# Side-chain replacements in a minibinder against an Aquimarina helix-turn-helix protein

The target was a helix-turn-helix type 11 domain-containing protein from Aquimarina.

Target sequence: MGIIIKHIKTIERIDQLTRLQATGSPEQLASRLGISKTKLYRIIDLMKELNAPICYDVAIQSYIYVEEVGFKFGFYSKEQNSNTRSHLASVL

Starting minibinder sequence: SGPEEEEAEGLLTLPDQAADIRSVMAAMNALPNPTEEDFMRAARRADRRAERIIEERRRRRAQ

Modelled complex:
């Protein structure tokens, strides 16, 4: 699996957990993803480069989105006219 | 990931990686009803671009 595909898959998993406010601490999230904390921070920075409004909330020990976002990572088309969404878009 | 994959990743800057992911997003957004197969096709294209960048940077570093 290539570098870009791996990053997209990892971002999808982080997005799902972030929406549930259930990522845990950076240590817990990195362990769950099977990556180092350093790599996790790089992926979080990549999400920010992609304009994700993600930050870590210490009080609830989770990454959160600080704005309501439709985080459709490359999958939404002209979504209001689509009868069927991509399975990957649905799981994000 | 193995040591070769980590070295290859290190040759891609954050903007390079973001640009590749944006290209996948643009390709999917251009389709009226994107499927998982469409995603994999676009993502593989982005990976091939990333590989070319890595190859070029390895060549410059070696020479």
């Amino acid at each position: 699996m290539g570098i870009i595909i791996k990053h997209i898959k990892t971002i999808e998993r982080i997005d799902q957990l972030t929406r549930l406010q259930a990522t845990g601490s950076p240590e817990q999230l990195a362990s769950r993803l099977g990556i180092s904390k350093t790599k996790l921070y790089r992926i979080i920075d990549l999400m920010k480069e992609l304009n994700a409004p993600i930050c870590y909330d210490v009080a609830i020990q989770s990454y959160i989105y600080v704005e309501e976002v439709g985080f459709k990572f490359g999958f939404y088309s002209k979504e209001q006219n689509s009868n069927t969404r991509s399975h990957l878009a649905s799981v994000l | 990931s193995g040591p070769e994959e980590e070295e290859a990743e290190g040759l891609l800057t954050l903007p390079d990686q973001a640009a590749d992911i944006r290209s996948v997003m643009a390709a999917m957004n251009a389709l009226p009803n994107p499927t998982e197969e469409d995603f994999m096709r676009a993502a593989r294209r982005a990976d091939r671009r990333a590989e070319r960048i890595i190859e070029e940077r390895r060549r410059r570093r070696a020479q």

Every complex described here was modeled, and every binding outcome was predicted from those models rather than measured.

## Variant 1: P34K + D47I

P34K + D47I came out far behind the parent, here the starting design, in the prediction. Binder Asp47, in helix 3, had hydrogen-bonded to the backbone of target Ile3, Ile4 and Ile5, while loop residue Pro34 had no lasting contact. The variant could not be placed reliably. A carboxylate suits the exposed amides at the start of a helix, so its loss was a plausible cause.

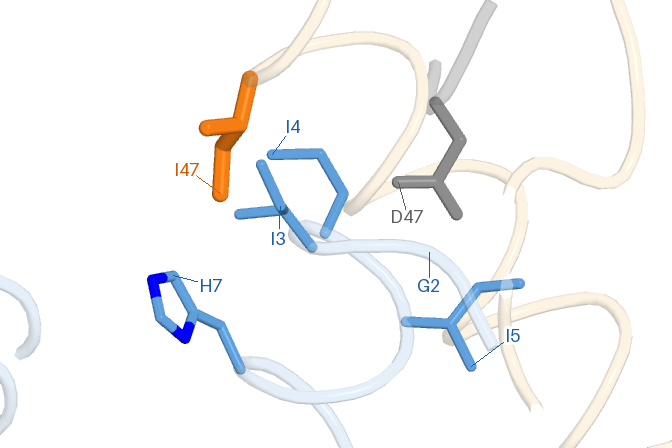
D47I overlaid on the parent's pose, with the old side chain gray, the new one orange and target Gly2, Ile3, Ile4, Ile5 and His7 blue. Each close-up shows one of several predicted models, with close polar atoms joined by dashes; the text counts only contacts that most of the models share.

## Variant 2: E9R + L31V

With E9R + L31V, the design came out behind. In binder helix 1, Glu9 had touched target Ile3, hydrogen-bonded to His7 and formed a salt bridge with Lys39. Arginine gave these up and lay against target Arg42, suggesting repulsion from a basic patch. Binder loop position 31 made no consistent contact with either side chain.

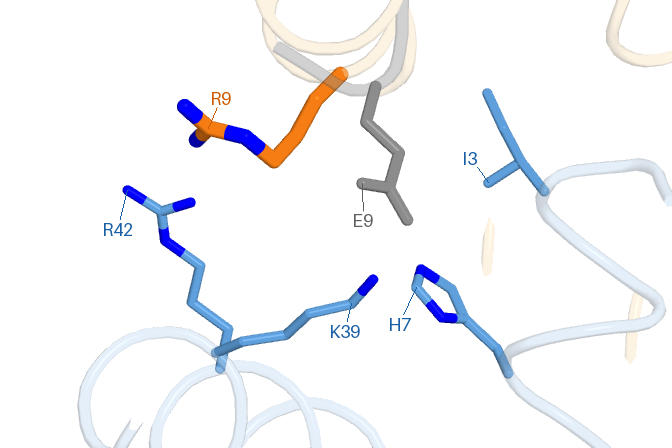
E9R beside target Ile3, His7, Lys39 and Arg42.

## Variant 3: R22V + A50M

R22V + A50M fell far behind in the prediction, with no dependable binding mode. Binder Arg22, in helix 2, had hydrogen-bonded to the backbone of target Glu49 and leaned on Leu50. Binder Ala50, in helix 3, had rested against target Ile4. Valine's side chain cannot supply that hydrogen bond, and methionine may have crowded a close fit.

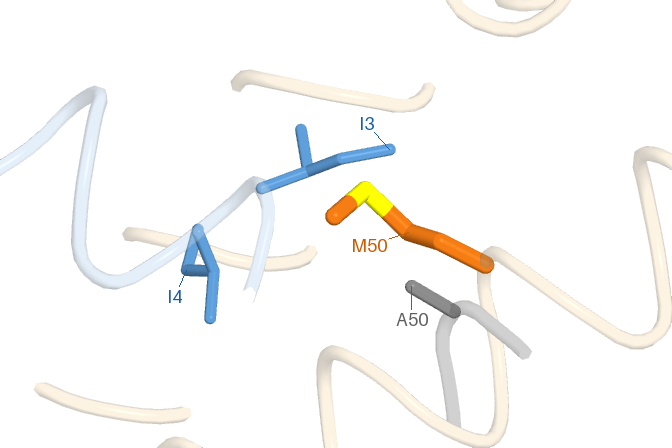
A50M next to target Ile3 and Ile4.

## Variant 4: E5Q + N29T + P34T + A50V

The combination E5Q + N29T + P34T + A50V came out far behind, and its placement was uncertain. Glutamine removed the charge that binder Glu5 had paired with target Lys6, while valine added a branched side chain where Ala50 had met target Ile4. Either could have mattered. Binder Asn29 and Pro34 had no persistent contacts to lose.

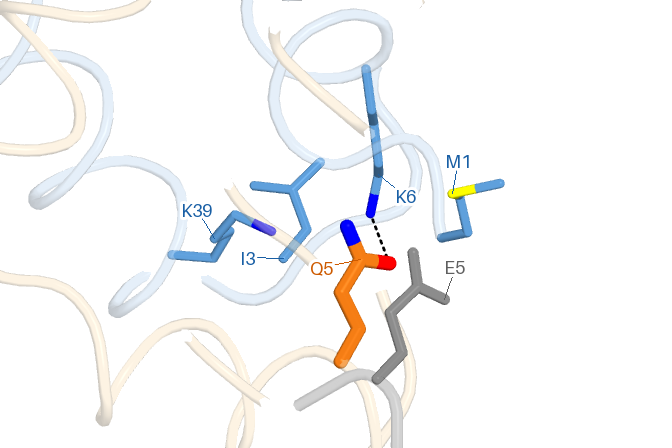
E5Q with target Met1, Ile3, Lys6 and Lys39.

## Variant 5: I21N + F39I

For I21N + F39I, the prediction put the design far behind the parent. Binder Ile21, in helix 2, had nestled among target Ile8, Leu46 and Leu50, and binder Phe39 had reached the same Ile8 from helix 3. No trustworthy complex emerged, but a polar amide was probably a poor match for that hydrophobic surface.

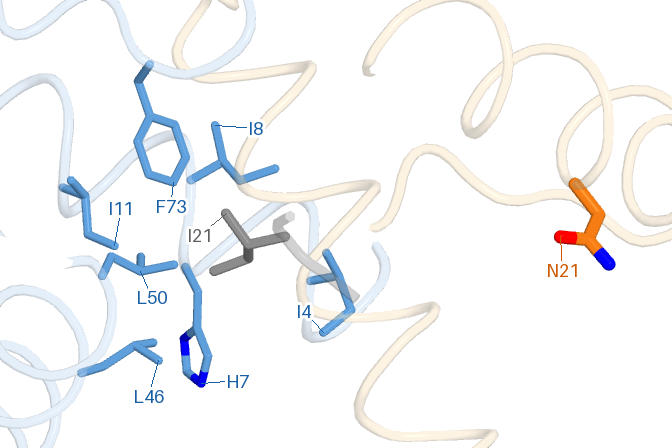
I21N superimposed on the parent's pose, among target Ile8, Leu46, Leu50 and Phe73.

## Variant 6: N33L + P34H

The loop replacements N33L + P34H came out far behind. Neither binder position had engaged the target steadily, and Leu33 still did not. His34, however, hydrogen-bonded to the backbone of target Phe73, Gly74 and Phe75. The binder shifted, and its Glu5 stopped packing against target Lys6. The new bonds may have come at the expense of the overall fit.

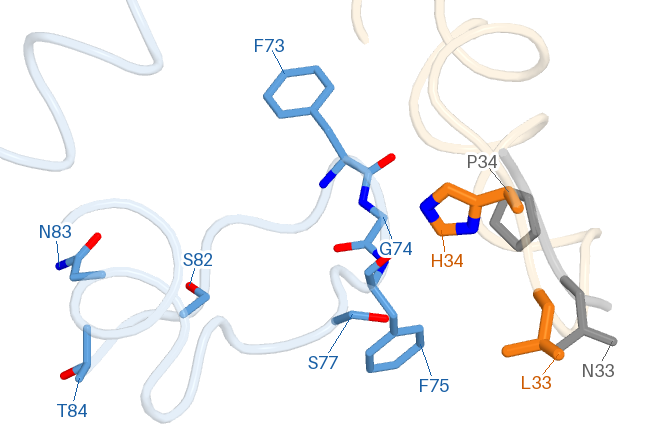
P34H and N33L with target Phe73, Gly74, Phe75 and Thr84.

## Variant 7: N29L + P34T + E36S + D47S

N29L + P34T + E36S + D47S left the design far behind in the prediction, without a credible docked arrangement. Of these binder residues, only Asp47 had held a steady contact. Serine can accept hydrogen bonds but is shorter and uncharged, so it probably could not reproduce aspartate's hold on the backbone of target Ile3 to Ile5.

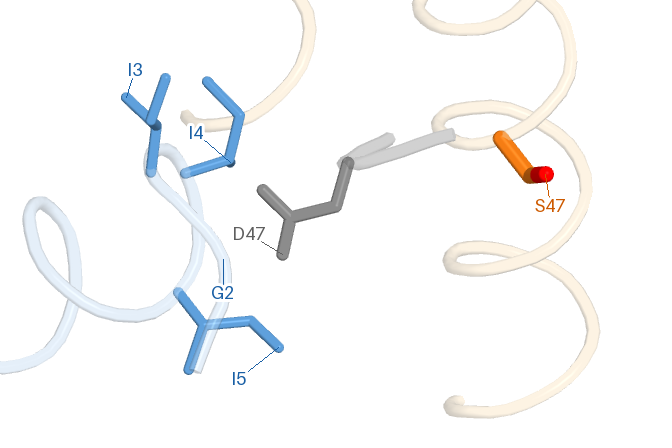
D47S laid over the parent's pose at target Gly2, Ile3, Ile4 and Ile5.

## Variant 8: A18L + T35I

The variant carrying A18L + T35I came out behind. In binder helix 2, Ala18 had touched target Glu49 and Leu50, and leucine reached Leu46 as well. Binder Met25 gained target Leu50, but binder Glu5, Leu12 and Leu14 lost their packing with target Lys6, Ile3 and Asp45, respectively. The extra bulk may have eased those regions apart. Binder position 35 remained uninvolved.

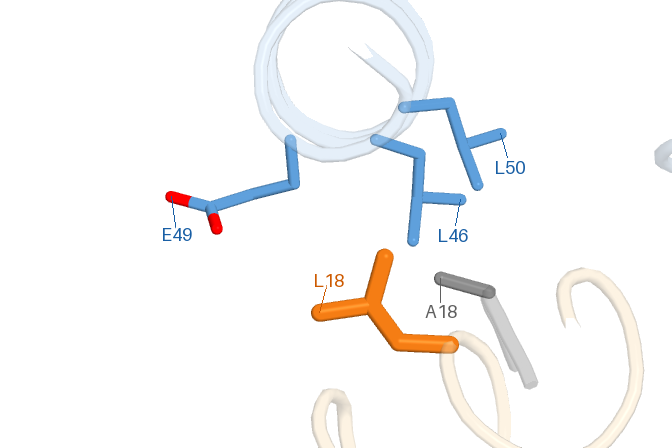
A18L facing target Leu46, Glu49 and Leu50.

## Variant 9: E9D + I21M + M40L + A43S

Together, E9D + I21M + M40L + A43S came out far behind, and the model settled on no convincing pose. Aspartate kept the charge facing target Lys39, methionine reshaped the binder's contact with target Ile8, Leu46 and Leu50, and serine added polarity beside target Ile5, which binder Met40 had only grazed. Disturbed hydrophobic packing was one possible explanation.

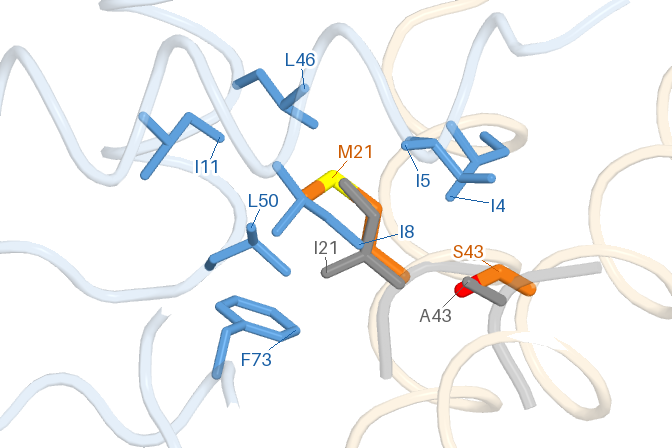
I21M and A43S with target Ile5, Ile8, Leu46 and Leu50.

## Variant 10: R22K + M28H + F39W + A46F

R22K + M28H + F39W + A46F ended up behind in the prediction. Binder Lys22 kept target Leu50 but lost arginine's bond to the Glu49 backbone. Binder His28 newly reached target Phe75, and Trp39 added target Ile5 and Lys9 to Ile8, yet Phe46 only skimmed target Ile4, where alanine had packed.

Elsewhere, binder Glu9 gained a salt bridge to target Arg42, while Leu12 and Gln17 lost their target contacts. The added surface apparently did not repay the losses.

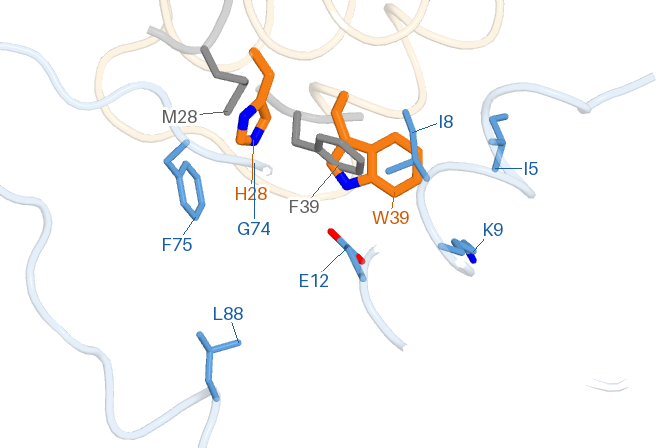
F39W and M28H near target Ile5, Ile8, Lys9 and Phe75.

## Variant 11: N29R + F39M

With N29R + F39M, the design came out ahead in the prediction and became the parent. Binder Met39 lay against target Ile8 as phenylalanine had, and Arg29, like asparagine, found no steady partner. The pose moved, bringing binder Glu36 into a salt bridge with target Lys9 and binder Met40 onto target Ile5. The benefit may therefore have been indirect.

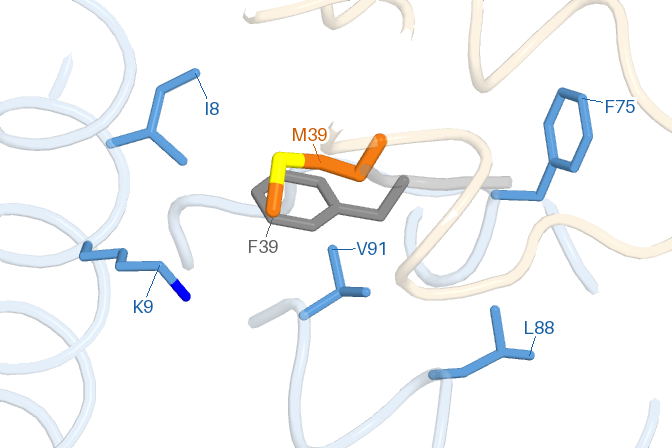
F39M beside target Ile8, Lys9, Phe75 and Leu88.

## Variant 12: L12V + E36K

L12V + E36K came out far behind this new parent. Reversing the charge at binder position 36 removed the salt bridge with target Lys9. In the binder's loop, Val12 traded leucine's contact with target Ile3 for a backbone hydrogen bond to target Arg42, which binder Gln17 also bonded. Packing on target Leu50 by Arg22 and on target Ile5 by Asp47 disappeared. These losses seemingly outweighed the new bonds.

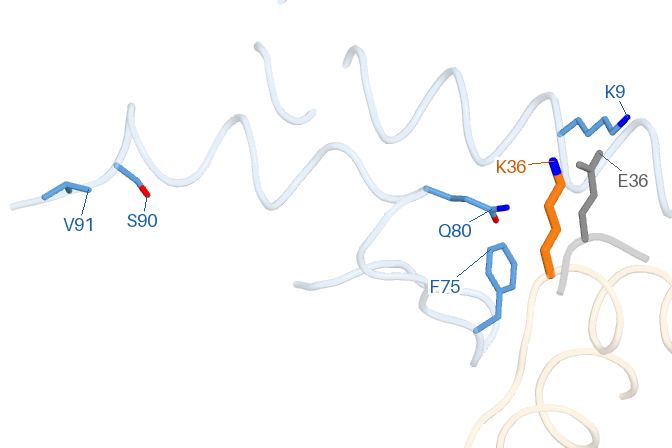
E36K with target Lys9, Phe75 and Gln80.

## Variant 13: E9Y + I21V + R29I + E36F

For E9Y + I21V + R29I + E36F, the predicted result was far behind the parent, with the binding mode unresolved. Aromatic rings replaced the binder glutamates that had paired with target Lys39 and Lys9, and valine trimmed the side chain touching target Leu46, Leu50 and Phe73. Both charge pairing and packing probably suffered. Binder Arg29 had held no regular contact.

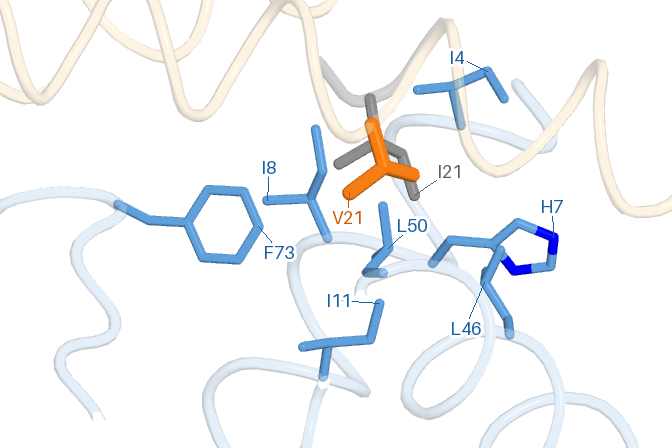
I21V among target Ile8, Leu46, Leu50 and Phe73.

## Variant 14: S1E + A50I

The pair S1E + A50I came out far behind. Binder Ser1 had brushed target Lys39, whereas glutamate made no stable contact. Binder Ile50 pressed more fully on target Ile4 than alanine had, and Ile21 joined it there, but Asp47 lost its packing with target Ile5. Bulk one turn from Asp47 may have disturbed its seating, although the contacts hardly explained so large a drop.

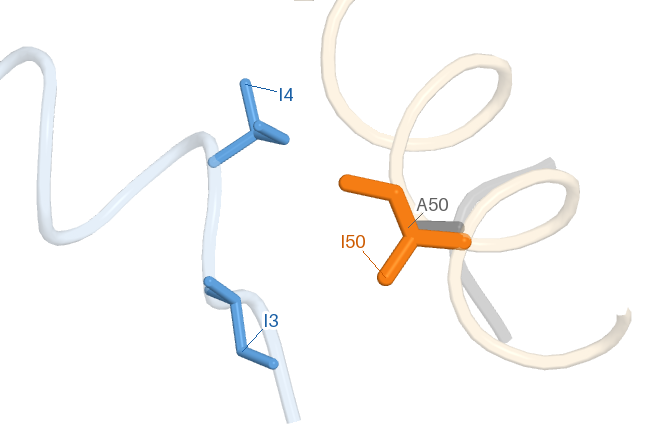
A50I alongside target Ile3 and Ile4.

## Variant 15: Q17L + D20L + M25A + N33G

Q17L + D20L + M25A + N33G came out ahead in the prediction, and all four were carried forward. In binder helix 2, Leu17 exchanged glutamine's hydrogen bond to target His7 for nonpolar contact while keeping Leu46. Binder Leu20 covered target Ile4, where aspartate had been. Binder Ala25 met target Leu92 instead of Phe71 and Phe73, and position 33 stayed disengaged.

Binder Leu14 gained target Arg42, though Met39 and Asp47 lost packing with target Ile8 and Ile5, respectively. Matching hydrophobic surface with leucines plausibly helped, but no replacement was tested alone.

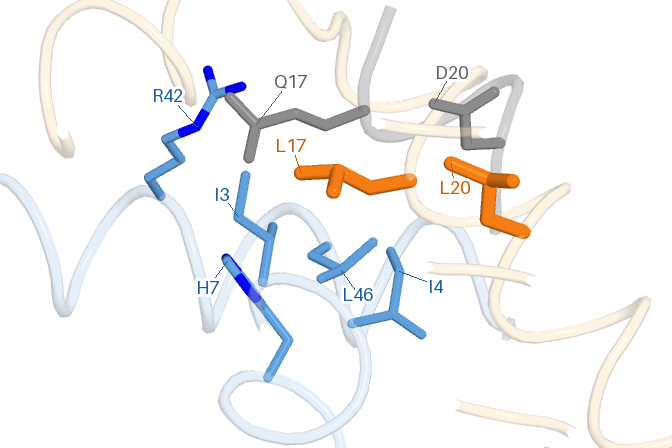
Q17L and D20L facing target Ile4, His7 and Leu46.

## Variant 16: I21N + E36Y

I21N + E36Y put the design far behind its updated parent. Binder Asn21 kept target Leu50 but lost Ile8, and binder Leu14 and Ala18 slipped off target Arg42 and Leu50, respectively. Tyr36 only grazed target Lys9, as glutamate had in this parent. The pattern again suggested a need for a hydrophobic residue at binder position 21.

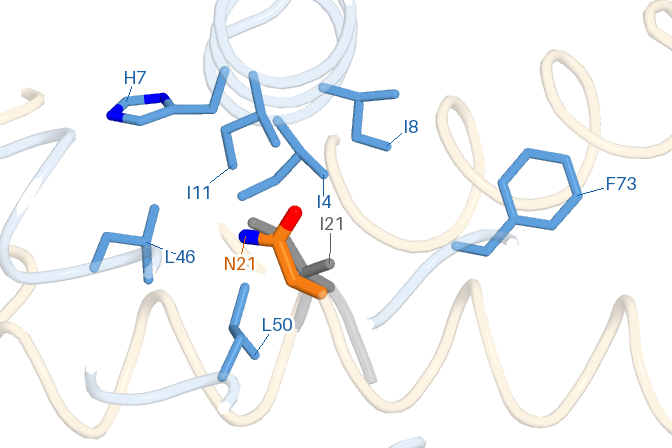
I21N with target Ile8, Ile11, Leu46 and Leu50.

## Variant 17: S1Q + A46Q

With S1Q + A46Q, the design came out about level in the prediction, and the parent was retained. Binder Gln46 touched target Ile4 as alanine had, and the binder's first residue moved its faint contact from target Lys6 to Lys39. Binder Met39 gained target Ile8 and Leu88, while Arg29 lost a hydrogen bond that it made in the parent to the target's Leu92 backbone. These changes may have offset each other.

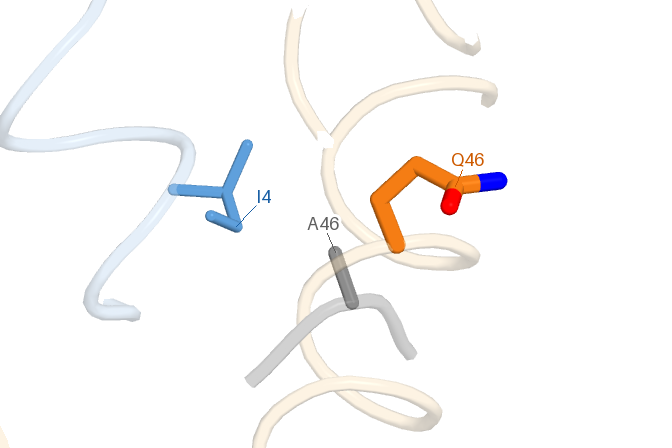
A46Q next to target Ile4.

## Variant 18: I21T + D47W

I21T + D47W came out far behind and yielded no reliable complex. Threonine put a smaller, more polar group where binder Ile21 had met target Ile8 and Leu50. Tryptophan replaced the carboxylate bonded to the backbone of target Ile3 to Ile5 with a bulky ring. Either change could have undermined the interface.

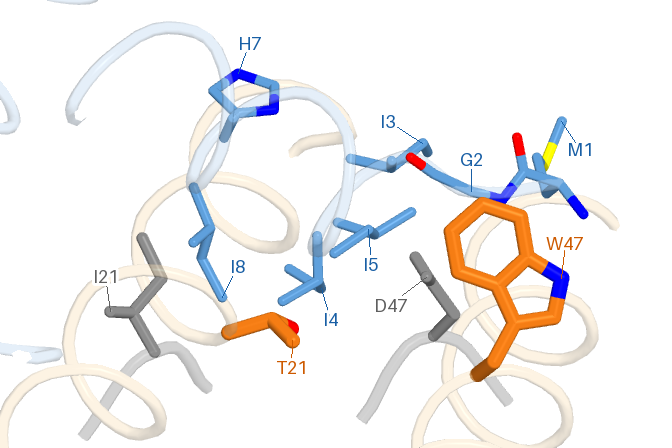
D47W and I21T mapped onto the parent's pose, with target Gly2, Ile3, Ile4, Ile5 and Ile8.

## Variant 19: E9D + M39F

The pair E9D + M39F came out ahead in the prediction and was kept. Binder Asp9 preserved glutamate's contact with target Ile3 and salt bridge to Lys39, adding a hydrogen bond to His7 and both a salt bridge and a backbone hydrogen bond to Arg42. Restored binder Phe39 sat against target Ile8, whereas methionine had merely brushed Lys9. Target Ile5 regained packing from binder Asp47 and lost it from Met40.

Either replacement could have helped. E9D had also appeared in variant 9, and Phe39 had been removed in variant 11, so their value could not be judged apart from the accompanying changes.

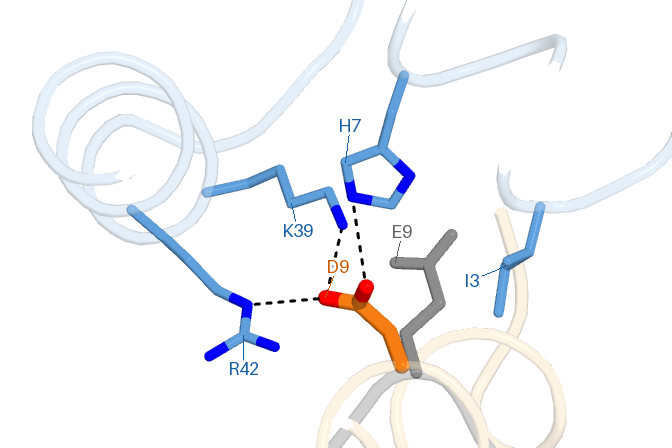
E9D with the previous binder overlaid on the new pose, beside target Ile3, His7, Lys39 and Arg42.

## The resulting design

Variant 19 was the best overall, coming out far ahead of the start in the prediction, with a confidently modeled interface. It carried E9D + Q17L + D20L + M25A + N29R + N33G.

Final sequence: SGPEEEEADGLLTLPDLAALIRSVAAAMRALPGPTEEDFMRAARRADRRAERIIEERRRRRAQ

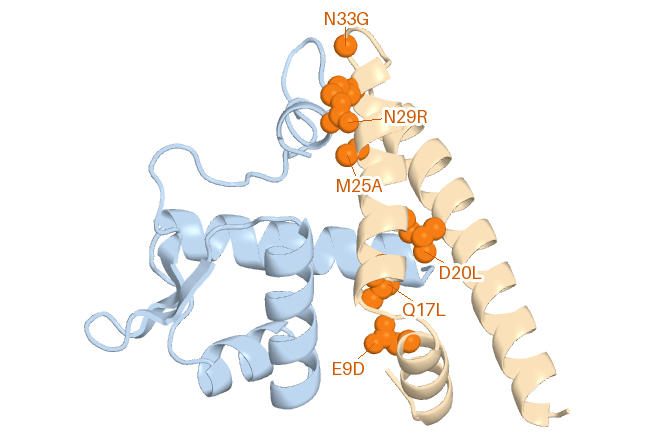
The whole final complex, with the target pale blue, the binder pale orange and side chains that differ from the start as orange spheres.

## What this target wants from a binder

The predictions favored a hydrophobic face on binder helix 2, with Leu14, Leu17, Leu20, Ile21 and Val24 covering target Ile4, Ile8, Leu46 and Leu50, supported by binder Phe39. They also favored binder Asp47 at the exposed backbone that begins the target's first helix. Every variant that replaced Ile21 or Asp47 came out far behind.

Around that core, the models preferred acidic binder residues at position 9, facing target Lys39 and Arg42, and position 5, facing target Lys6. Binder Arg22 supplied a hydrogen bond to the backbone of target Glu49. Alanine was preferred at binder positions 18, 43 and 50, whereas position 46 tolerated glutamine.

The predictions disfavored polarity at binder position 21, bulk at 50, positive charge at 9 or 36, and variants that replaced Pro34. Because replacements always came in groups, these single-position preferences remain inferences.